Client: What chemical problem does this site on the PadR family transcriptional regulator from Thermoprotei pose?

Consultant: It is a largely helical surface where arginines lie among tyrosines and a methionine, so a binder must accommodate both positive charge and nonpolar groups. The structures and binding effects discussed here are all computed, not measured.

Client: The target is: MSRAYRRLVRKLTVEVLWLYVAKVIADSGPMRAYDIRKAIEARFGFRPRAMTVYTVVYRMVREGLLQPVRVGDSTVYSLTELGRRELEAALEYLKRVVLGLSSGSGGPSP

The starting antibody Fv is: VH: QVQLQQSGPGLVKPSGTLSLTCAVSGASLSDAALWSWVRQSPGRGLEWIGGIFAGEITVYSPSLKSRVTMSVDQPKNQFSLHLTSVTAADTAVYYCARFSDDDHYWGQGTLVTVSS VL: DIQLTQSPSSLSVSVGDRVTITCRASQAILDDIAWYQQKPGKAPKLLLYAVDKLQSGVPSRFSGSGSGTDFTLTISSLQPEDFATYYCQHEGPYTFFGGGTKVEIK

Predicted complex (target, then binder):
Amino acid sequence: MSRAYRRLVRKLTVEVLWLYVAKVIADSGPMRAYDIRKAIEARFGFRPRAMTVYTVVYRMVREGLLQPVRVGDSTVYSLTELGRRELEAALEYLKRVVLGLSSGSGGPSP
Amino acid sequence: QVQLQQSGPGLVKPSGTLSLTCAVSGASLSDAALWSWVRQSPGRGLEWIGGIFAGEITVYSPSLKSRVTMSVDQPKNQFSLHLTSVTAADTAVYYCARFSDDDHYWGQGTLVTVSS
Amino acid sequence: DIQLTQSPSSLSVSVGDRVTITCRASQAILDDIAWYQQKPGKAPKLLLYAVDKLQSGVPSRFSGSGSGTDFTLTISSLQPEDFATYYCQHEGPYTFFGGGTKVEIK
């Protein structure tokens, strides 16, 4: 694969990792940061690094997209109402981008 | 280039407080990294003391948690270590470090001796 | 907590030897293992991260492998500058180091 294609993959995975974090939590419920890494790999076929996941999770908490919940001796992260709405908006935006790039002349675009 | 420059006294009296500062250049403390303190004493190898994720979330080693605090000075792009109630067992070379997914940077090291 | 048990604690070897150092985690982990080289009076130097990824500027004679609980650092043909102490590191919510392996000339 070309350098341009590899950059696209990185930009749509690692650089926007919050989407994948939000998605796995939205679909599977609250989970530990370690479990988020496993879920992303199992579902999307790439393995995010631990420091990247922990940093993204902490930023999402600060931004109000996730909230920590204590379960026994562990902390799990759940998606907030704001987090769910932002995920939905981002997925809708990405849909429009794909439609615009895939459409022929005169087709709808985002 | 990311550089970590340590400062602080190399001699601390028993029962006192060990205090070190790490000044960071070439990167921001808000980067996706664990900004850490690590020490190394004869016979124990490398021991992680604690760290600050992205300059915000502090995590301490369970073995040292009761005596350790860390702080961030965001405007100066610096982070600091405070270890209280020191004994001779705390004599070590202390390093600050930046741990990210594909790059690790270390400060120059500071020998801190706990002696009367 | 993840504990790392590193073996052997020391090796006496000759230039040109193949060197293998092992690091065992107390529970299964993914790919959050790094390897360091340290020479006296200097800070540790990163060799490998993510089990098997070479840091920029590290010679290709260094390689890493492993999964689950068992990880290895291999030096395919030891050079004079490779006599040092080697550490494994696990990068989790807490960071842990192995006890070290001192590689000495015989």

I number sequentially along the heavy chain (HC) and light chain (LC). What does LC Asp31His do in CDR-L1?

Consultant: Predicted binding is reduced. Neither this variant nor the start settles into a reliable pose, so contacts cannot explain it. Losing an acid may be costly against so basic a site.

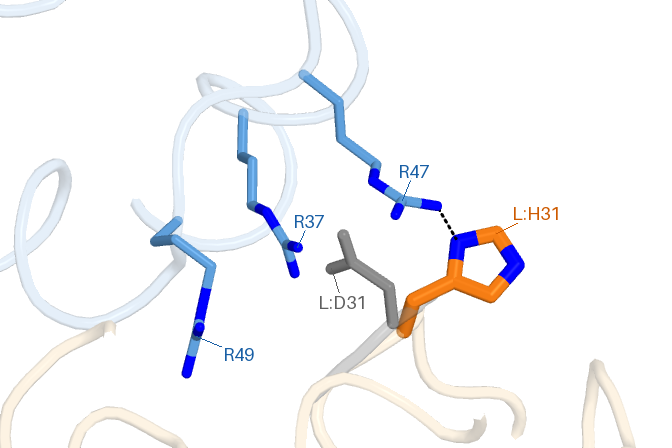
LC Asp31His with target Arg37, Arg47 and Arg49; close-ups show the old side chain gray, the new one orange and target residues blue. Here and below, any dashes link polar atoms that lie close in one sampled model; the discussion ignores those that don't recur across predictions.

Client: And HC Ala33Leu, in CDR-H1?

Consultant: It is predicted to be damaging. The placement stays uncertain, leaving no evidence of why the larger side chain fares worse.

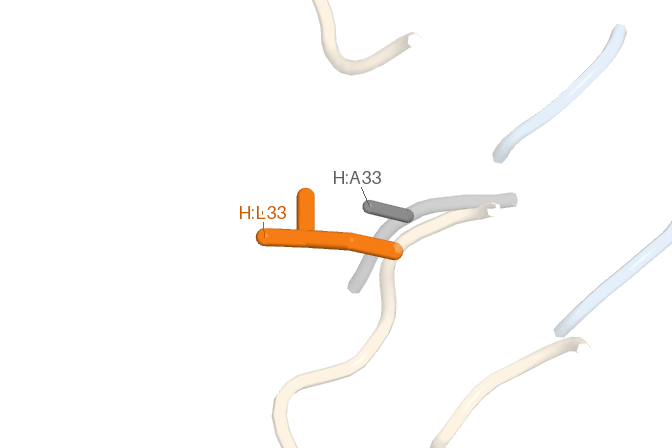
HC Ala33Leu, the old binder overlaid on the new pose, with no target residue near enough to draw.

Client: What about its neighbor, HC Leu34Arg?

Consultant: Predicted binding is essentially unchanged. A pose emerges, but the arginine only grazes target Met51 and Tyr54. The start remains the current lead.

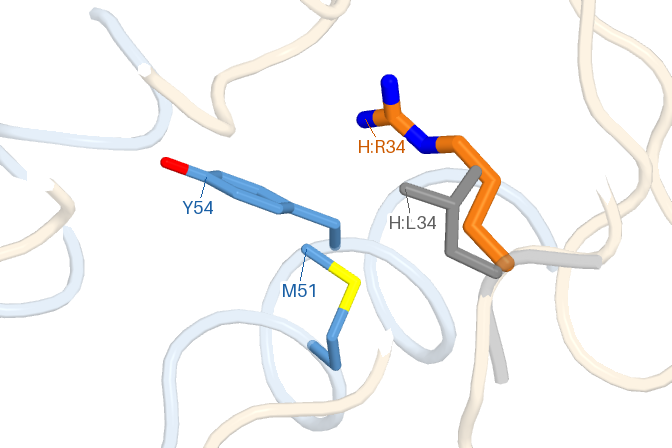
HC Leu34Arg with target Met51 and Tyr54.

Client: How does LC Asp31Val fare?

Consultant: Predicted binding is reduced, with no dependable pose. Both histidine and valine remove the negative charge, which suggests that it matters here.

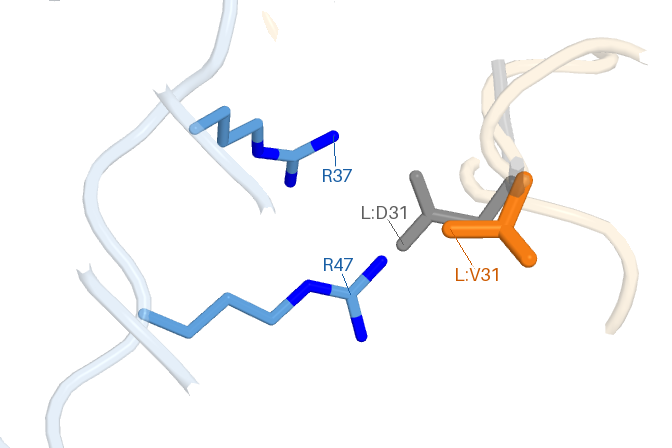
LC Asp31Val with target Arg37 and Arg47, the old binder overlaid on the new pose.

Client: Suppose HC Ile57Leu in CDR-H2 comes with LC Gly92Ala in CDR-L3?

Consultant: The pair is predicted to be tolerated. Unlike the start, this variant has a defined pose, with the leucine against target Tyr58 and the alanine against Tyr54. That brings no clear gain, so neither edit is kept.

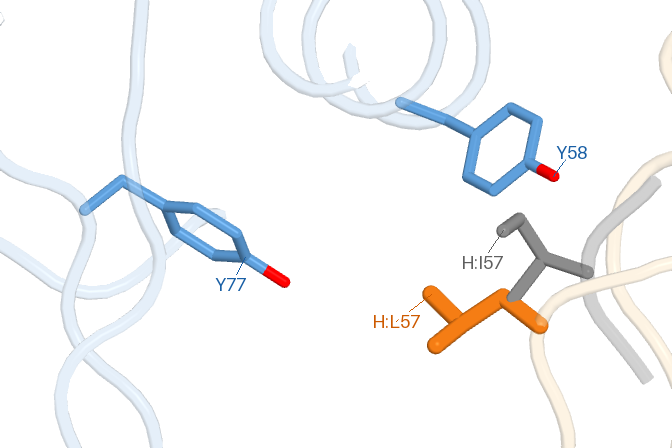
HC Ile57Leu with target Tyr58 and Tyr77.

Client: What of HC Glu56Asp in CDR-H2 with LC Asp32Gln in CDR-L1?

Consultant: Predicted binding is improved, and this becomes the current lead. Where the start has no settled contacts, HC Asp56 forms a salt bridge with target Arg62, while LC Gln32 rests on target Ala50 and hydrogen-bonds to Tyr54. An acid suits arginine and an amide suits a tyrosine hydroxyl, but the credit cannot be divided.

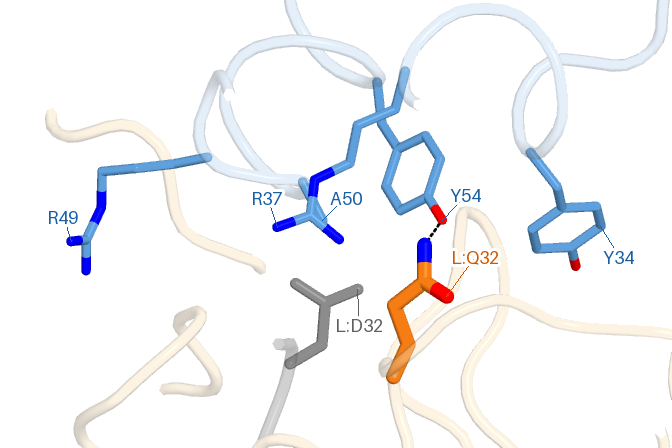
LC Asp32Gln with target Tyr34, Arg37, Arg49, Ala50 and Tyr54.

Client: Then HC Asp102Arg in CDR-H3, together with LC Gln32Ser?

Consultant: They are predicted to be severely damaging. The pose becomes unreliable, taking with it the aspartate's salt bridge to target Arg49 and the glutamine's contacts with Ala50 and Tyr54. Arginine could repel Arg49 and serine may be too short; either could be responsible.

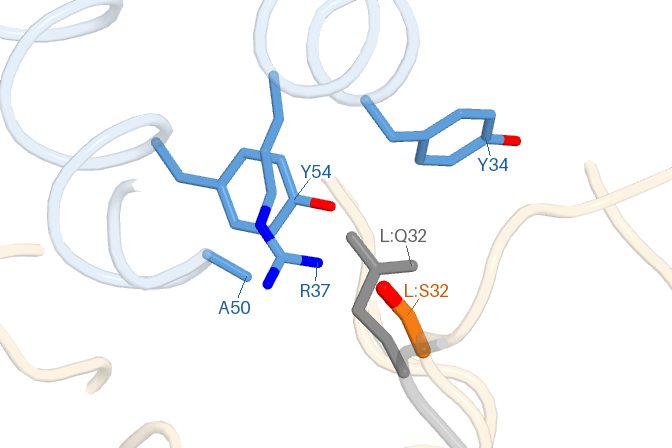
LC Gln32Ser with target Tyr34, Arg37, Ala50 and Tyr54.

Client: What happens with HC Ala32Lys, in CDR-H1?

Consultant: Predicted binding is about the same, and the current lead stands. Alanine brushes target Met51, Thr52 and Thr55; lysine brushes just Met51 and Thr52. This position seems peripheral enough to accept a positive charge.

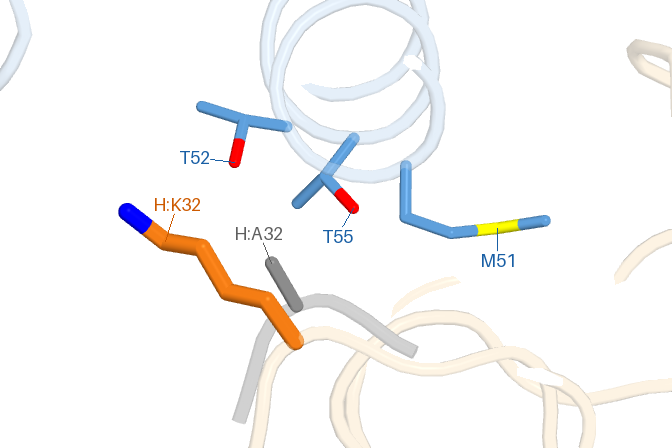
HC Ala32Lys with target Met51, Thr52 and Thr55.

Client: And LC Pro93Met, in CDR-L3?

Consultant: Predicted binding is greatly improved, making this the current lead. Proline lies against target Tyr34, Tyr54 and Tyr58. Methionine packs among Ala33, Tyr54, Val57, Tyr58 and Tyr77, and its backbone hydrogen-bonds to Tyr34 and Tyr58. HC Phe53 also gains contact with target Thr55. The flexible side chain probably fills a nonpolar pocket, while replacing proline frees a backbone NH.

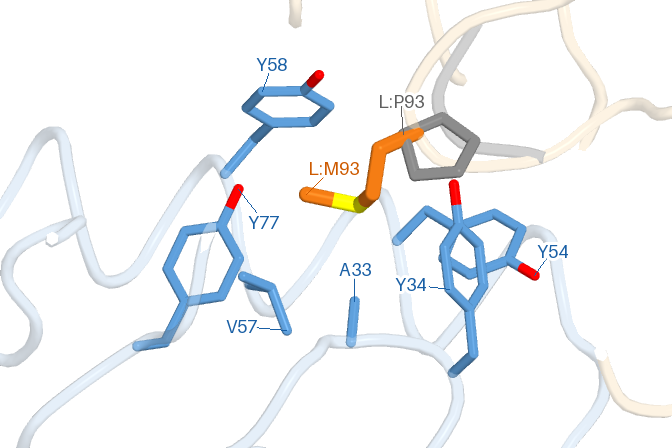
LC Pro93Met with target Ala33, Tyr34, Tyr54, Val57, Tyr58 and Tyr77.

Client: What does HC Phe53Ile do in CDR-H2?

Consultant: It is predicted to be highly damaging. Phenylalanine spans target Met51, Tyr54, Thr55 and Tyr58, whereas isoleucine reaches only Thr55. Hydrogen bonds from HC Asp101 to target Met51 and from LC Met93 to target Tyr34 are among the losses, despite other new contacts with Tyr34. The broad ring apparently helps seat the whole interface.

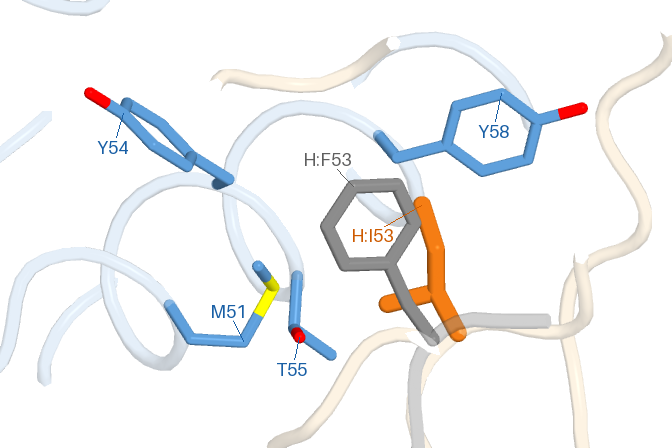
HC Phe53Ile with target Met51, Tyr54, Thr55 and Tyr58.

Client: How about HC Asp101Val in CDR-H3, plus LC Met93Ile?

Consultant: Predicted binding is sharply reduced, and no trustworthy pose remains. In the current lead, the aspartate pairs with target Arg37 and hydrogen-bonds to the backbone of Ala50 and Met51, which a valine side chain cannot do. Branched isoleucine may also fit methionine's pocket poorly, but the effects are not separated.

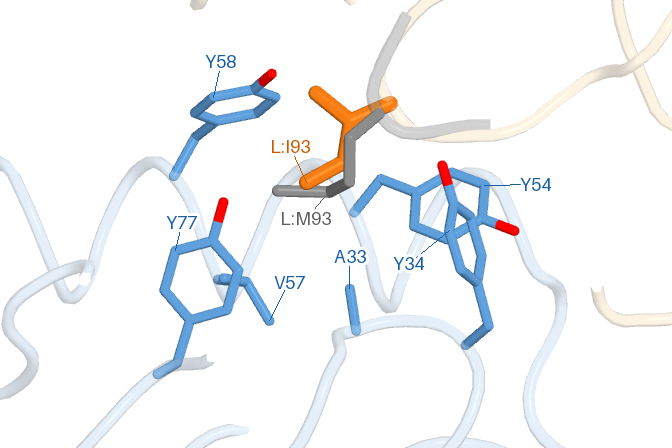
LC Met93Ile overlaid on the earlier pose, with target Ala33, Tyr34, Tyr54, Val57, Tyr58 and Tyr77.

Client: And LC Glu91Leu, in CDR-L3?

Consultant: This edit is predicted to be advantageous and joins the current lead. Both side chains touch target Met51, but leucine is plausibly the better partner for a nonpolar residue, and its backbone gains a hydrogen bond to Tyr54. The gain comes although HC Leu34 loses target Met51 and LC Asp1 loses a backbone hydrogen bond with target Asp73.

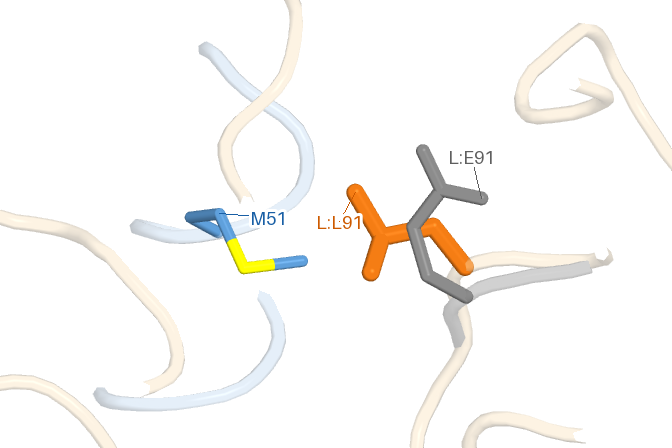
LC Glu91Leu with target Met51.

Client: What about LC Leu30Ile, in CDR-L1?

Consultant: It is predicted to be tolerated, but is not carried forward. Packing shifts from target Lys38 to Tyr34. HC Asp101 regains its salt bridge to target Arg37 and LC Asp1 hydrogen-bonds to target Tyr34, without evident net benefit.

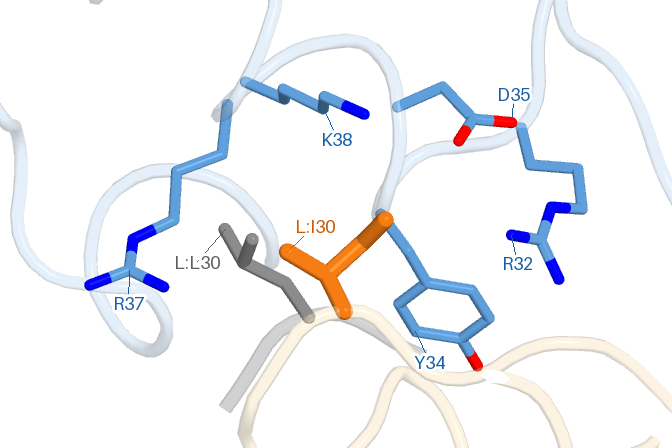
LC Leu30Ile with target Arg32, Tyr34, Asp35, Arg37 and Lys38.

Client: How does LC Gly92Ile fare?

Consultant: Predicted binding is reduced. Isoleucine presses on target Tyr34 and Tyr54, which glycine only skims. Despite some gains elsewhere, HC Phe53 loses target Thr55, LC Gln32 loses target Ala50, and LC Gln27 loses its hydrogen bond to target Arg32. The bulk may displace neighboring loops.

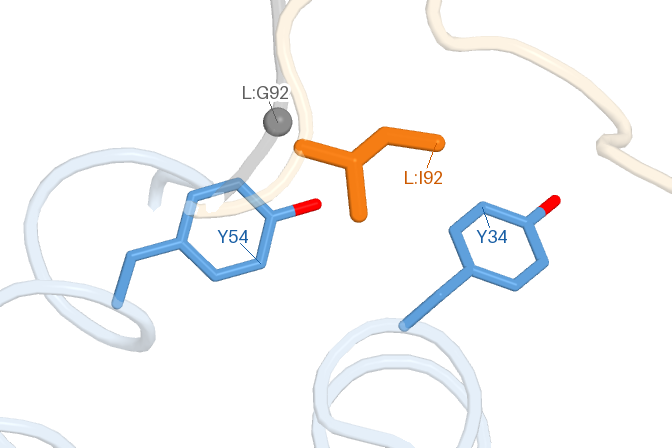
LC Gly92Ile with target Tyr34 and Tyr54.

Client: And HC Phe53Met combined with LC Gly92Ala?

Consultant: Together they are predicted to be very damaging. Methionine keeps target Met51 and Tyr58 but misses Tyr54 and Thr55. Alanine packs against Tyr54, yet LC Leu91 loses its hydrogen bond there, and HC Ile57 loses target Arg59 and Arg62. The missing ring is a likely cause, given HC Phe53Ile, though the alanine may contribute.

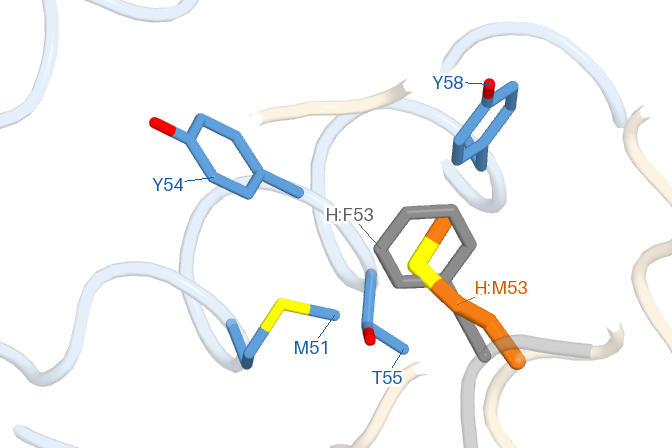
HC Phe53Met with target Met51, Tyr54, Thr55 and Tyr58.

Client: What does HC Asp101Tyr do?

Consultant: Predicted binding is greatly reduced, and the pose is no longer credible. In the current lead, aspartate forms a salt bridge with target Arg49 and hydrogen-bonds to the backbone of Ala50 and Met51. That spot probably needs a compact carboxylate, which neither tyrosine nor valine supplies.

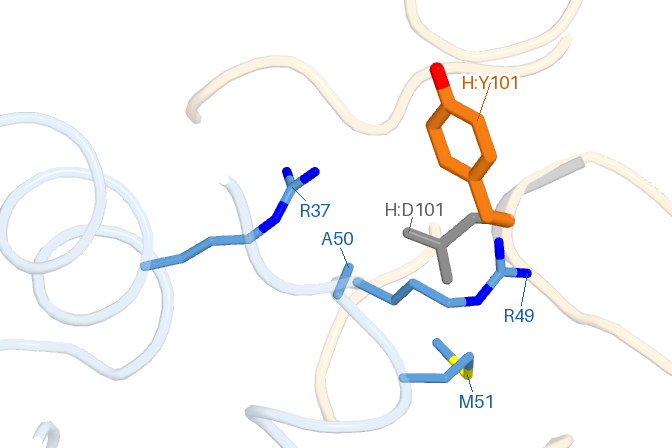
HC Asp101Tyr overlaid on the earlier pose, with target Arg37, Arg49, Ala50 and Met51.

Client: Which design is best overall?

Consultant: The one carrying HC Glu56Asp with LC Asp32Gln, Glu91Leu and Pro93Met. Its modelled interface is confident, and predicted binding is greatly improved over the start: VH: QVQLQQSGPGLVKPSGTLSLTCAVSGASLSDAALWSWVRQSPGRGLEWIGGIFAGDITVYSPSLKSRVTMSVDQPKNQFSLHLTSVTAADTAVYYCARFSDDDHYWGQGTLVTVSS VL: DIQLTQSPSSLSVSVGDRVTITCRASQAILDQIAWYQQKPGKAPKLLLYAVDKLQSGVPSRFSGSGSGTDFTLTISSLQPEDFATYYCQHLGMYTFFGGGTKVEIK

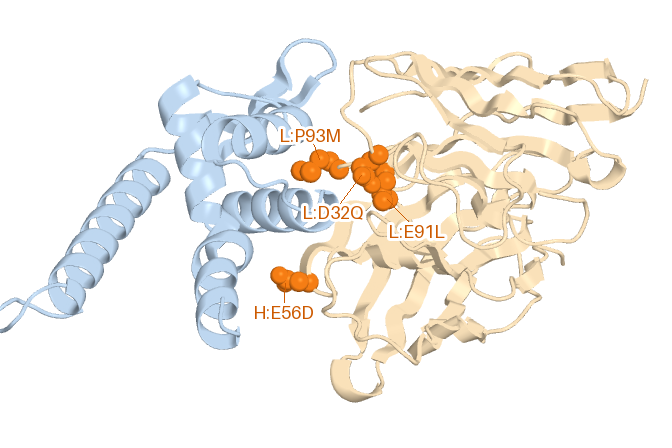
The final complex, target pale blue and binder pale orange, with side chains that differ from the start as orange spheres.

Client: So what does this target want from a binder?

Consultant: The predictions favor a nonpolar core bordered by acids. In the core, they favor an aromatic ring at HC 53 across target Met51, Tyr54, Thr55 and Tyr58, methionine at LC 93 in the tyrosine-lined pocket, and leucine at LC 91 against target Met51. Around it, aspartates at HC 101 and 102 meet target Arg49, HC Asp56 meets target Arg59 and Arg62, and LC Asp31 meets target Arg37. LC Gln32 lies on target Ala50, although it, HC Asp56 and HC Asp102 are only ever edited in pairs. The predictions argue against removing the acids at HC 101 or LC 31, giving up the ring at HC 53, or adding bulk at LC 92 or HC 33.